Redesigning a minibinder for a phage head-tail connector protein

The target is the phage gp6-like head-tail connector protein from Glutamicibacter sp. BW80.

Target sequence: MITATDVIGWLELRTVTTDDFHLSLIVPAVNAYVESLPSIDRTVLEDGSTKWAGTTQMGAVMLASRLYRRKNSPHGIESVGDMSTYVSRYDSDISRLLNIDTFRKPLVG

Starting binder sequence: SNEHYYYESELETAERLFDVMMFIGEQARKKPLSEDEIRRLAKERAGDDYSVEVSLKNGILSMRLRRGHVTPKLQFPLPKPENQ

This is the structural model for those sequences.
């Protein structure tokens, strides 16, 4: 799982502390969302328990960081001017790391 | 042409849920909100293309959005007002 420290480090936030209000919402929500995904990569530990693989960890940090940057734009991401048509390039990287929104060939019949 | 192909990814639907969550959290900091007020604000923020599920129990807000994809149910403690 990720921490507020991970997001602060990824975004290089020099004046933000781990008790920031927005991070206090975003970090737990992203952790819960990512943990709920059946598709994420996990590392199996010796006791049979699992932890997030490094790619899952990275995807979670990137997602939380993207949400944090968007808090200053109430209408969303960089594509806010035309919300009907765009998927951000940043979404593509996050989707790949979390193994969601993968394209599949149509089923025959 | 009517090429307004509305592609919404699973991630895009989830990000809408997170946006609504952050909005409600910000509003809850300003003043106490009832479940009915939260539901109204969440629906307004999410927009007409989404259905929104909201419940508030023991200070824990549960939310889910539906459009093409259905988000997982997100649960988090509702922030308390800061202005005393």

All structures and binding outcomes described here are computed predictions, and none comes from an experiment.

The first variant is Glu10Tyr, in the binder's first helix, where the glutamate makes a backbone hydrogen bond to target Asp101 despite their like charges. The modelled interface deteriorates. The tyrosine lies against target Tyr33 and Leu37, and the binder shifts, bringing its N-terminal residues onto target Ile100 and Phe103. Binder positions 10 and 11 both lose their backbone bonds to Asp101, so accommodating the ring probably unseats this end of the helix.

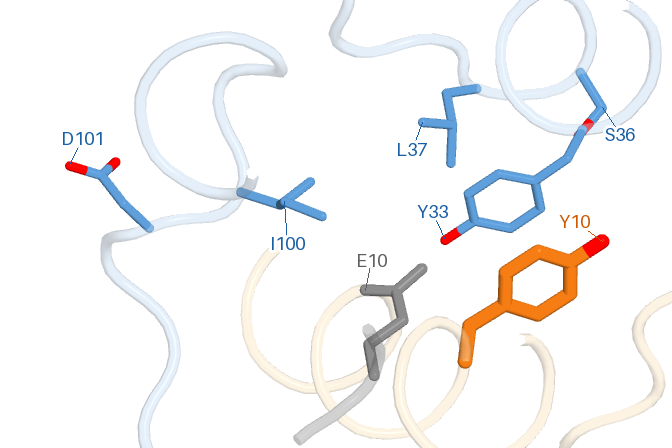
Glu10Tyr, with the old side chain in gray, the new one in orange, and target Tyr33, Leu37, Ile100 and Asp101 in blue. The close-ups each come from a single predicted structure, whose polar contacts are dashed; the discussion ignores those that don't recur across predictions.

Glu12Asp, also made on the starting design, shortens a side chain in the same helix that has no stable partner on the target. Predicted binding is essentially unchanged. The aspartate finds no partner either, which presumably makes the length unimportant, and the starting design remains the incumbent.

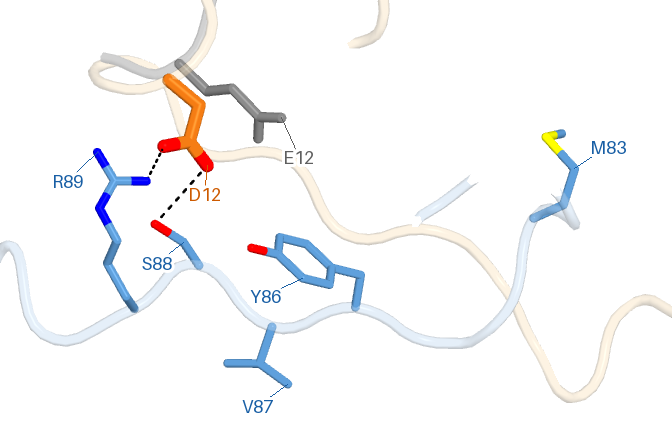
Glu12Asp, shown with target Met83, Tyr86, Val87, Ser88 and Arg89.

Ser9Ala removes the hydroxyl from a loop residue just before the helix, which rests against target Asp101. The modelled interface improves, and this variant becomes the incumbent. The alanine makes no lasting contact, but the binder moves. Its Glu10 leaves Asp101 to hydrogen-bond with target Tyr33, and its Gln75 gains a main-chain hydrogen bond with target Ala29. The benefit seems to come from this repositioning, perhaps helped by separating two negative charges.

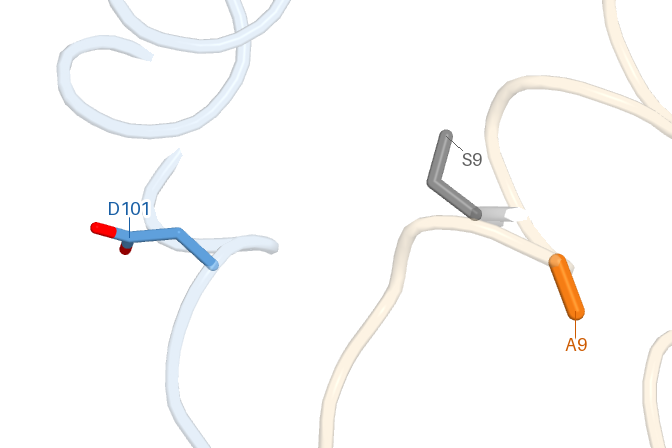
Ser9Ala beside target Asp101.

The next variant combines Phe18Trp with Arg45Met. Binder Phe18 sits in a hydrophobic patch formed by target Ala29, Val30, Tyr33, Leu63 and Leu67, while Arg45, in the second helix, has no persistent contact in the incumbent. The pair is predicted to diminish binding and is dropped. The tryptophan reaches target Arg89 and hydrogen-bonds to Tyr90 but gives up Leu63, and binder Glu10 loses its bond to Tyr33. Since Met45 stays unengaged, a poor fit of the larger ring is the likelier cause, although the two replacements are not separated.

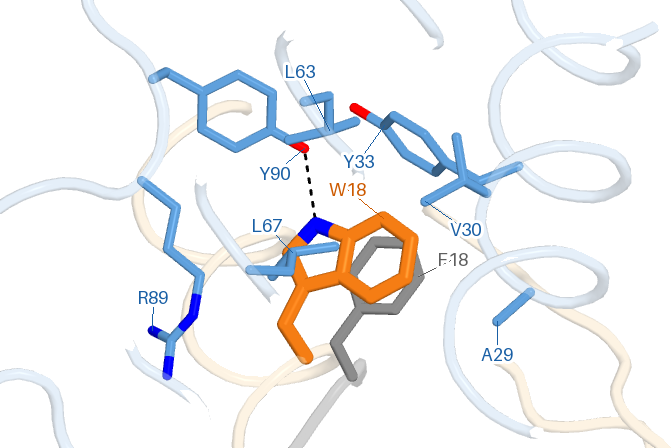
Phe18Trp among target Ala29, Val30, Tyr33, Leu63, Leu67, Arg89 and Tyr90.

Lys73Val and Phe76Met both alter the binder's third strand, where the lysine touches target Ser36 and the phenylalanine covers target Leu25 and Pro28. Here the modelled interface deteriorates sharply. Val73 has no consistent contact, Met76 only grazes Leu25, and the shifted binder loses the hydrogen bond from its Glu10 to target Tyr33. A flexible methionine may be a poor substitute for a broad ring on this nonpolar surface, but this variant alone cannot assign the blame.

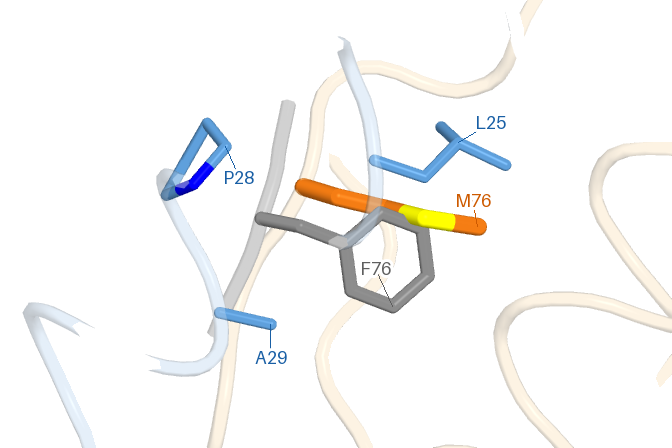
Phe76Met with target Leu25, Pro28 and Ala29.

On the same strand, Lys73Arg comes with Leu74Ala; the old side chains touch target Ser36 and Ala29, respectively. Together they are predicted to boost binding, and both enter the incumbent. Each new residue keeps its predecessor's partner. Elsewhere, binder Met22 takes over from Met21 against target Leu25, and binder Glu15 is no longer close to the like charge of target Asp91. A smaller residue at 74 may let the strand settle more comfortably against the target helix, though the contacts do not single out either replacement.

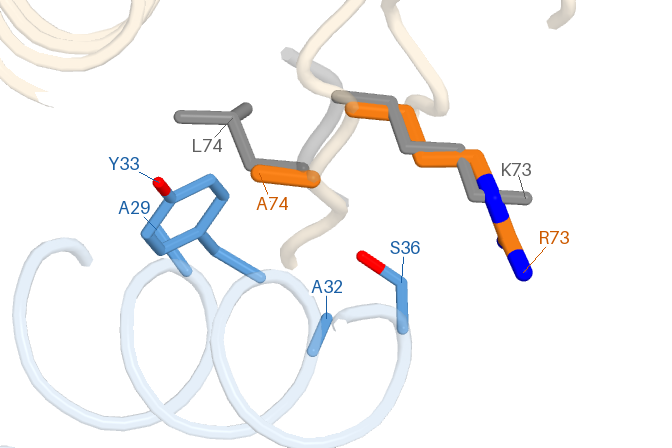
Leu74Ala and Lys73Arg opposite target Ala29, Ala32, Tyr33 and Ser36.

Glu10Phe replaces a glutamate that now hydrogen-bonds to target Tyr33 and leans on both that ring and Ile100. The modelled interface deteriorates, so Glu10 stays. The phenylalanine meets target Tyr33, Leu37, Ile100 and Phe103, but the hydrogen bond is gone and the binder is displaced. As with tyrosine, extra hydrophobic contact apparently fails to pay for fitting a bulky ring into a position that made a polar link.

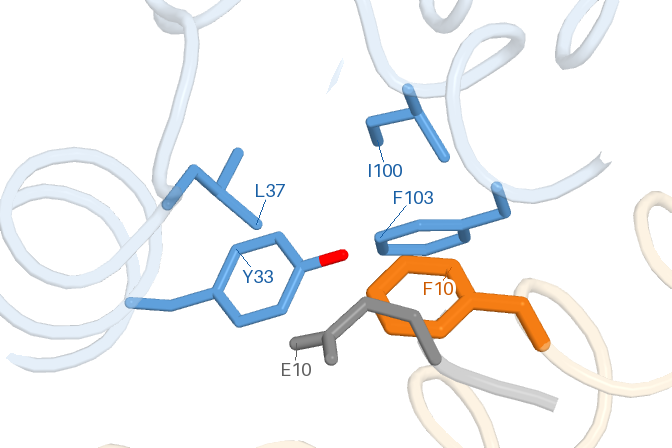
Glu10Phe with target Tyr33, Leu37, Ile100 and Phe103.

Arg73Val exchanges the long, charged side chain next to target Ser36 for a short, branched one. The modelled interface holds steady, and the incumbent keeps its arginine. Valine only brushes target Ala32, Tyr33 and Ser36, so close contact from this position appears dispensable. That points indirectly to Phe76Met as the source of the earlier large loss, and to Leu74Ala as the source of the gain.

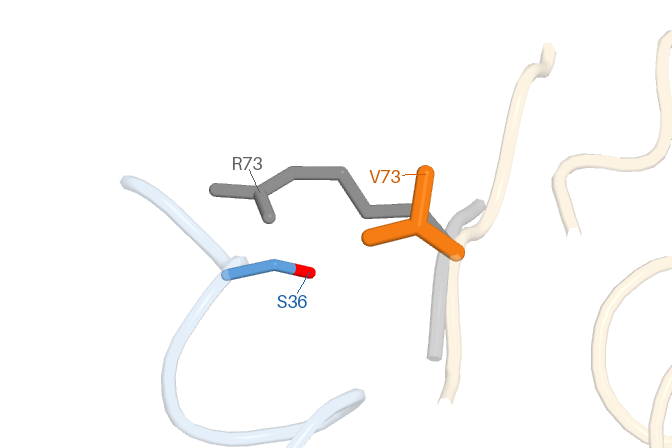
Arg73Val near target Ser36.

Leu11Lys and Pro79Ser change separate parts of the interface. The leucine nestles against target Ile94 and Ile100, and the proline, in the loop after the third strand, against target Phe21 and Leu25. This combination is predicted to diminish binding severely. The binder can no longer be placed reliably, so there are no new contacts to interpret. Putting polar groups against two hydrophobic patches is a plausible cause, and either replacement could be responsible.

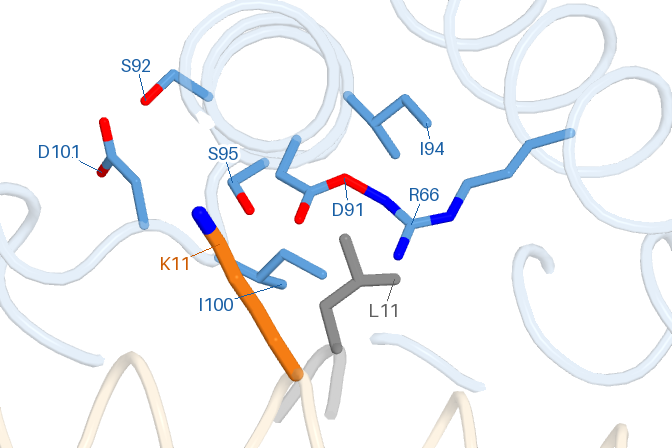
Leu11Lys, with the variant laid onto the earlier design's pose, among target Arg66, Asp91, Ile94, Ile100 and Asp101.

Phe18Ile with Pro79Ile keeps both sites nonpolar, replacing the ring in the target patch around Val30, Tyr33 and Leu67 and the proline beside target Phe21 and Leu25. The modelled interface deteriorates drastically, again leaving no trustworthy arrangement of the complex. Hydrophobicity alone seems insufficient. A beta-branched isoleucine might fill the patch badly, or the loop might need proline's rigidity; both of these variants lose Pro79, but neither isolates it.

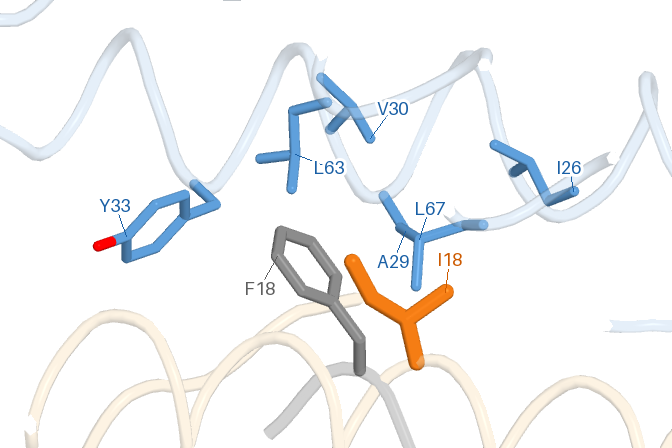
Phe18Ile with target Ile26, Ala29, Val30, Tyr33, Leu63 and Leu67.

Met22Phe enlarges a residue of the first helix that contacts target His22, Leu25 and Ile26. Predicted binding hardly moves, and the methionine is retained. With a shift of the binder, the ring keeps Leu25 and Ile26, leaves His22, and reaches target Ala29 and Leu67. This looks like an even exchange on a surface with room for either side chain.

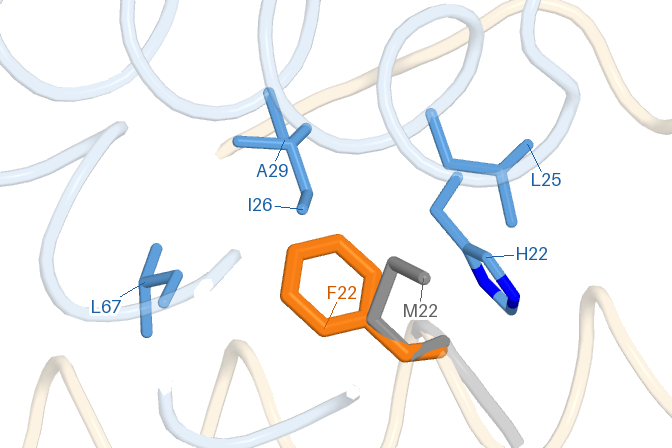
Met22Phe with target His22, Leu25, Ile26, Ala29 and Leu67.

Ala9Ser restores the original serine where the alanine has no regular contact with the target. The modelled interface improves, making this the incumbent. The serine now hydrogen-bonds to target Asp101, and the binder shifts so that its Glu10 and Leu11 regain their backbone bonds to that residue, while Glu10 keeps its bond to target Tyr33. Removing and restoring the same hydroxyl have thus both helped. The intervening strand replacements probably allow a seating in which all these bonds can coexist.

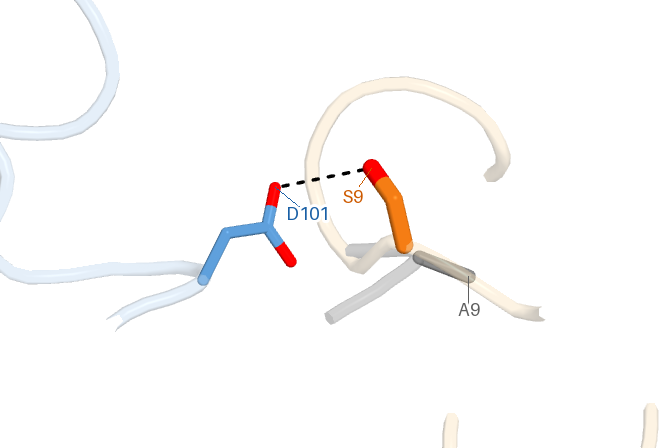
Ala9Ser beside target Asp101.

Arg29Lys conserves the charge at the far end of the first helix, where the arginine lies against target Phe21. It is predicted neither to boost nor to diminish binding appreciably, and is not adopted. Lysine touches the same ring, suggesting that the guanidinium group contributes nothing special.

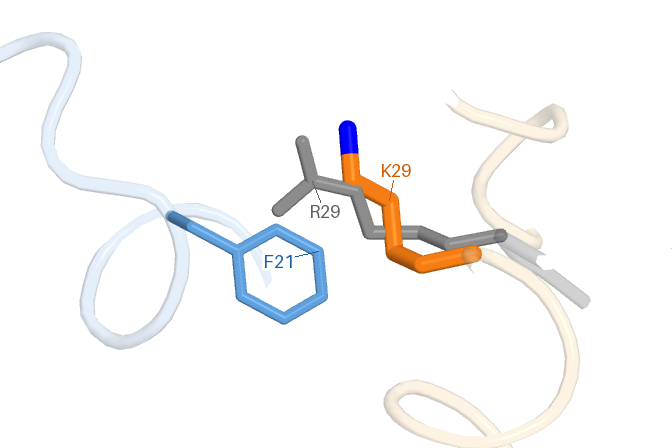
Arg29Lys beside target Phe21.

Met22Gln and Arg29Thr come together, replacing the methionine against target His22, Leu25 and Ile26 and the arginine against target Phe21. The modelled interface is about as good as before, and the incumbent stands. Glutamine retains only Ile26, while threonine still reaches Phe21. Unless opposing effects cancel, this stretch of the binder's helix seems to need neither a hydrophobic residue at 22 nor a positive charge at 29.

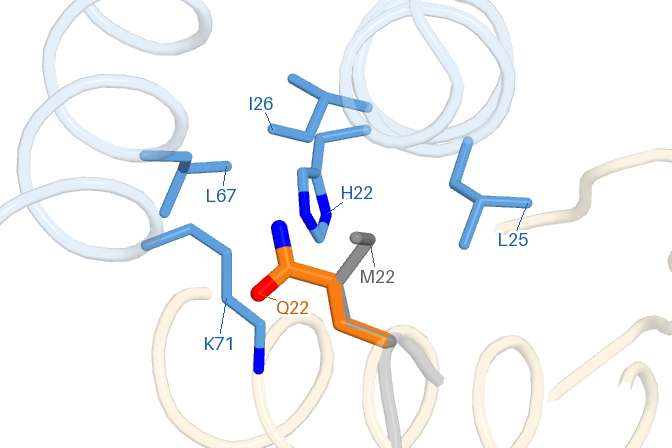
Met22Gln with target His22, Leu25, Ile26, Leu67 and Lys71.

Glu8Val and Thr71Pro affect two binder loop residues, neither of which is stably engaged with the target. The variant is predicted to diminish binding greatly. Val8 gains a backbone hydrogen bond to target Arg104, and Pro71 stays unengaged. Meanwhile binder Glu10 loses target Tyr33 and approaches the negative charge of Asp101, and binder Phe18 loses target Leu63. The damage may be indirect, with valine redirecting the N-terminal loop or proline constraining the approach to the third strand.

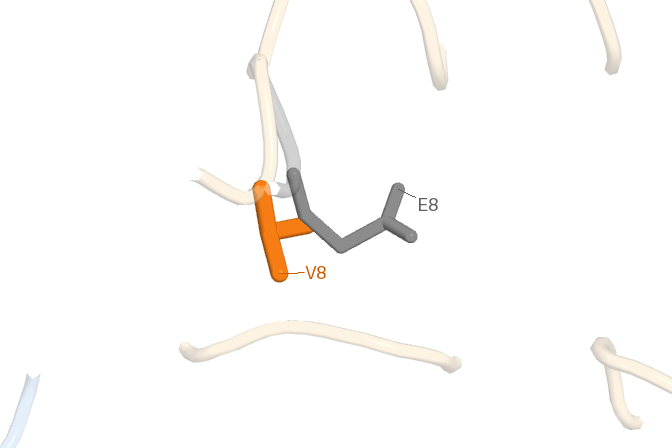
Glu8Val, with the old binder laid onto the new pose and no target residue close enough to be drawn.

Glu10Asn puts a shorter, neutral side chain where glutamate hydrogen-bonds to target Tyr33, touches Ile100 and makes a backbone bond to Asp101. There is no real change in predicted binding, so the glutamate remains. Asparagine preserves all of these links, and binder Tyr7 and Leu11 pick up further contacts. Set beside the two aromatic replacements, this suggests that modest size and hydrogen bonding matter more here than charge.

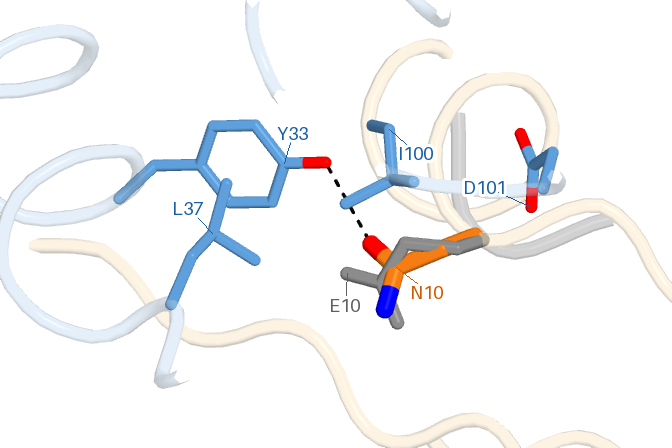
Glu10Asn with target Tyr33, Leu37, Ile100 and Asp101.

Gln75Phe changes the strand residue whose main chain hydrogen-bonds to that of target Ala29. The modelled interface is neither better nor worse, and the replacement is set aside. The bond survives, as a main-chain interaction often can, and the ring adds a contact with target Ala32 that is perhaps too small to matter.

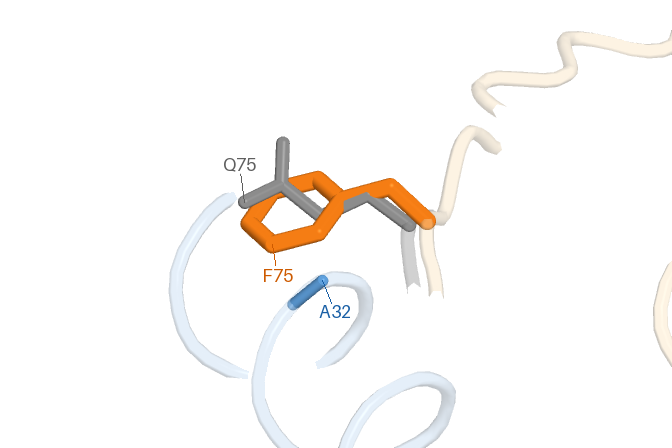
Gln75Phe beside target Ala32.

Glu15Arg is paired with Phe18Leu. The glutamate forms a salt bridge with target Arg66 but also lies near Asp91, and the phenylalanine occupies the target's hydrophobic patch. Predicted binding stays roughly level, and neither replacement is carried forward. Arg15 reverses the electrostatics, pairing with Asp91 while facing the positive charges of target Arg66 and Arg70. Leu18 keeps target Ala29, Leu63 and Leu67 but loses Val30 and Tyr33, the latter now touched by binder Ala74. Either charge at 15 apparently meets both attraction and repulsion, and leucine seems adequate at 18, at least in this pairing.

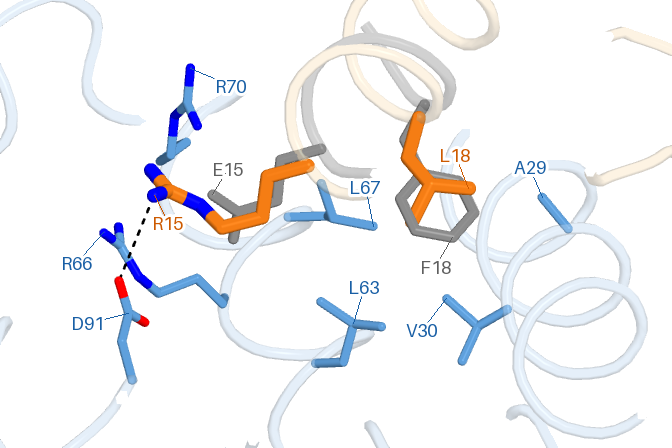
Phe18Leu and Glu15Arg with target Ala29, Val30, Leu63, Arg66, Leu67, Arg70 and Asp91.

Glu26Arg reverses the charge of a residue in the first helix that only skims target Phe21 and His22. The modelled interface is effectively unaffected, and the incumbent is kept. The arginine makes similarly marginal contact with target Phe21 and Lys71, so the position is probably too peripheral for its charge to count.

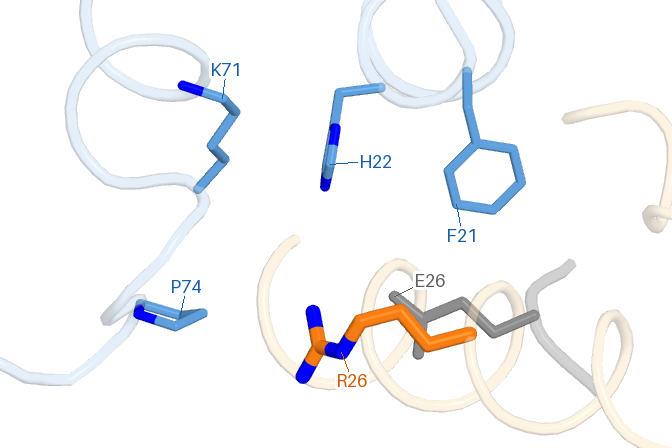
Glu26Arg with target Phe21, His22, Lys71 and Pro74.

The best design overall is the incumbent established by Ala9Ser. Because position 9 has returned to serine, it differs from the start only by Lys73Arg and Leu74Ala, yet its modelled interface is far better and is predicted with confidence.

Final binder sequence: SNEHYYYESELETAERLFDVMMFIGEQARKKPLSEDEIRRLAKERAGDDYSVEVSLKNGILSMRLRRGHVTPRAQFPLPKPENQ

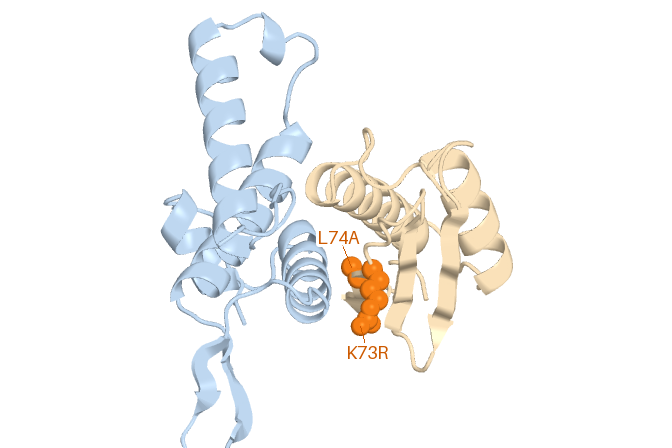
The whole final complex, with the target in pale blue, the binder in pale orange, and the side chains changed by Lys73Arg and Leu74Ala as orange spheres.

The predictions favor a binder that covers this target's hydrophobic helical surface with a helix and a strand, and secures one end with hydrogen bonds. On the helix, that means Leu11 against target Ile94 and Ile100, and phenylalanine at 18 against target Ala29, Leu63 and Leu67, with leucine tolerated alongside Arg15. Binder Ser9 and the backbone at 10 and 11 engage target Asp101, while a polar residue such as glutamate or asparagine at 10 bonds to target Tyr33. Along the strand and the following loop, the favored arrangement has a small alanine at 74, a main-chain bond from 75 to target Ala29, Phe76 over target Leu25 and Pro28, and Pro79 against target Phe21 and Leu25.

Binder positions 12, 15, 22, 26, 29, 73 and 75 appear to allow some freedom of side chain. The predictions disfavor aromatic rings at 10. On the less certain evidence of paired replacements, they also argue against lysine at 11, tryptophan or isoleucine at 18, giving up Phe76 or Pro79, and combining valine at 8 with proline at 71, even though the original loop residues there make no stable contact with the target.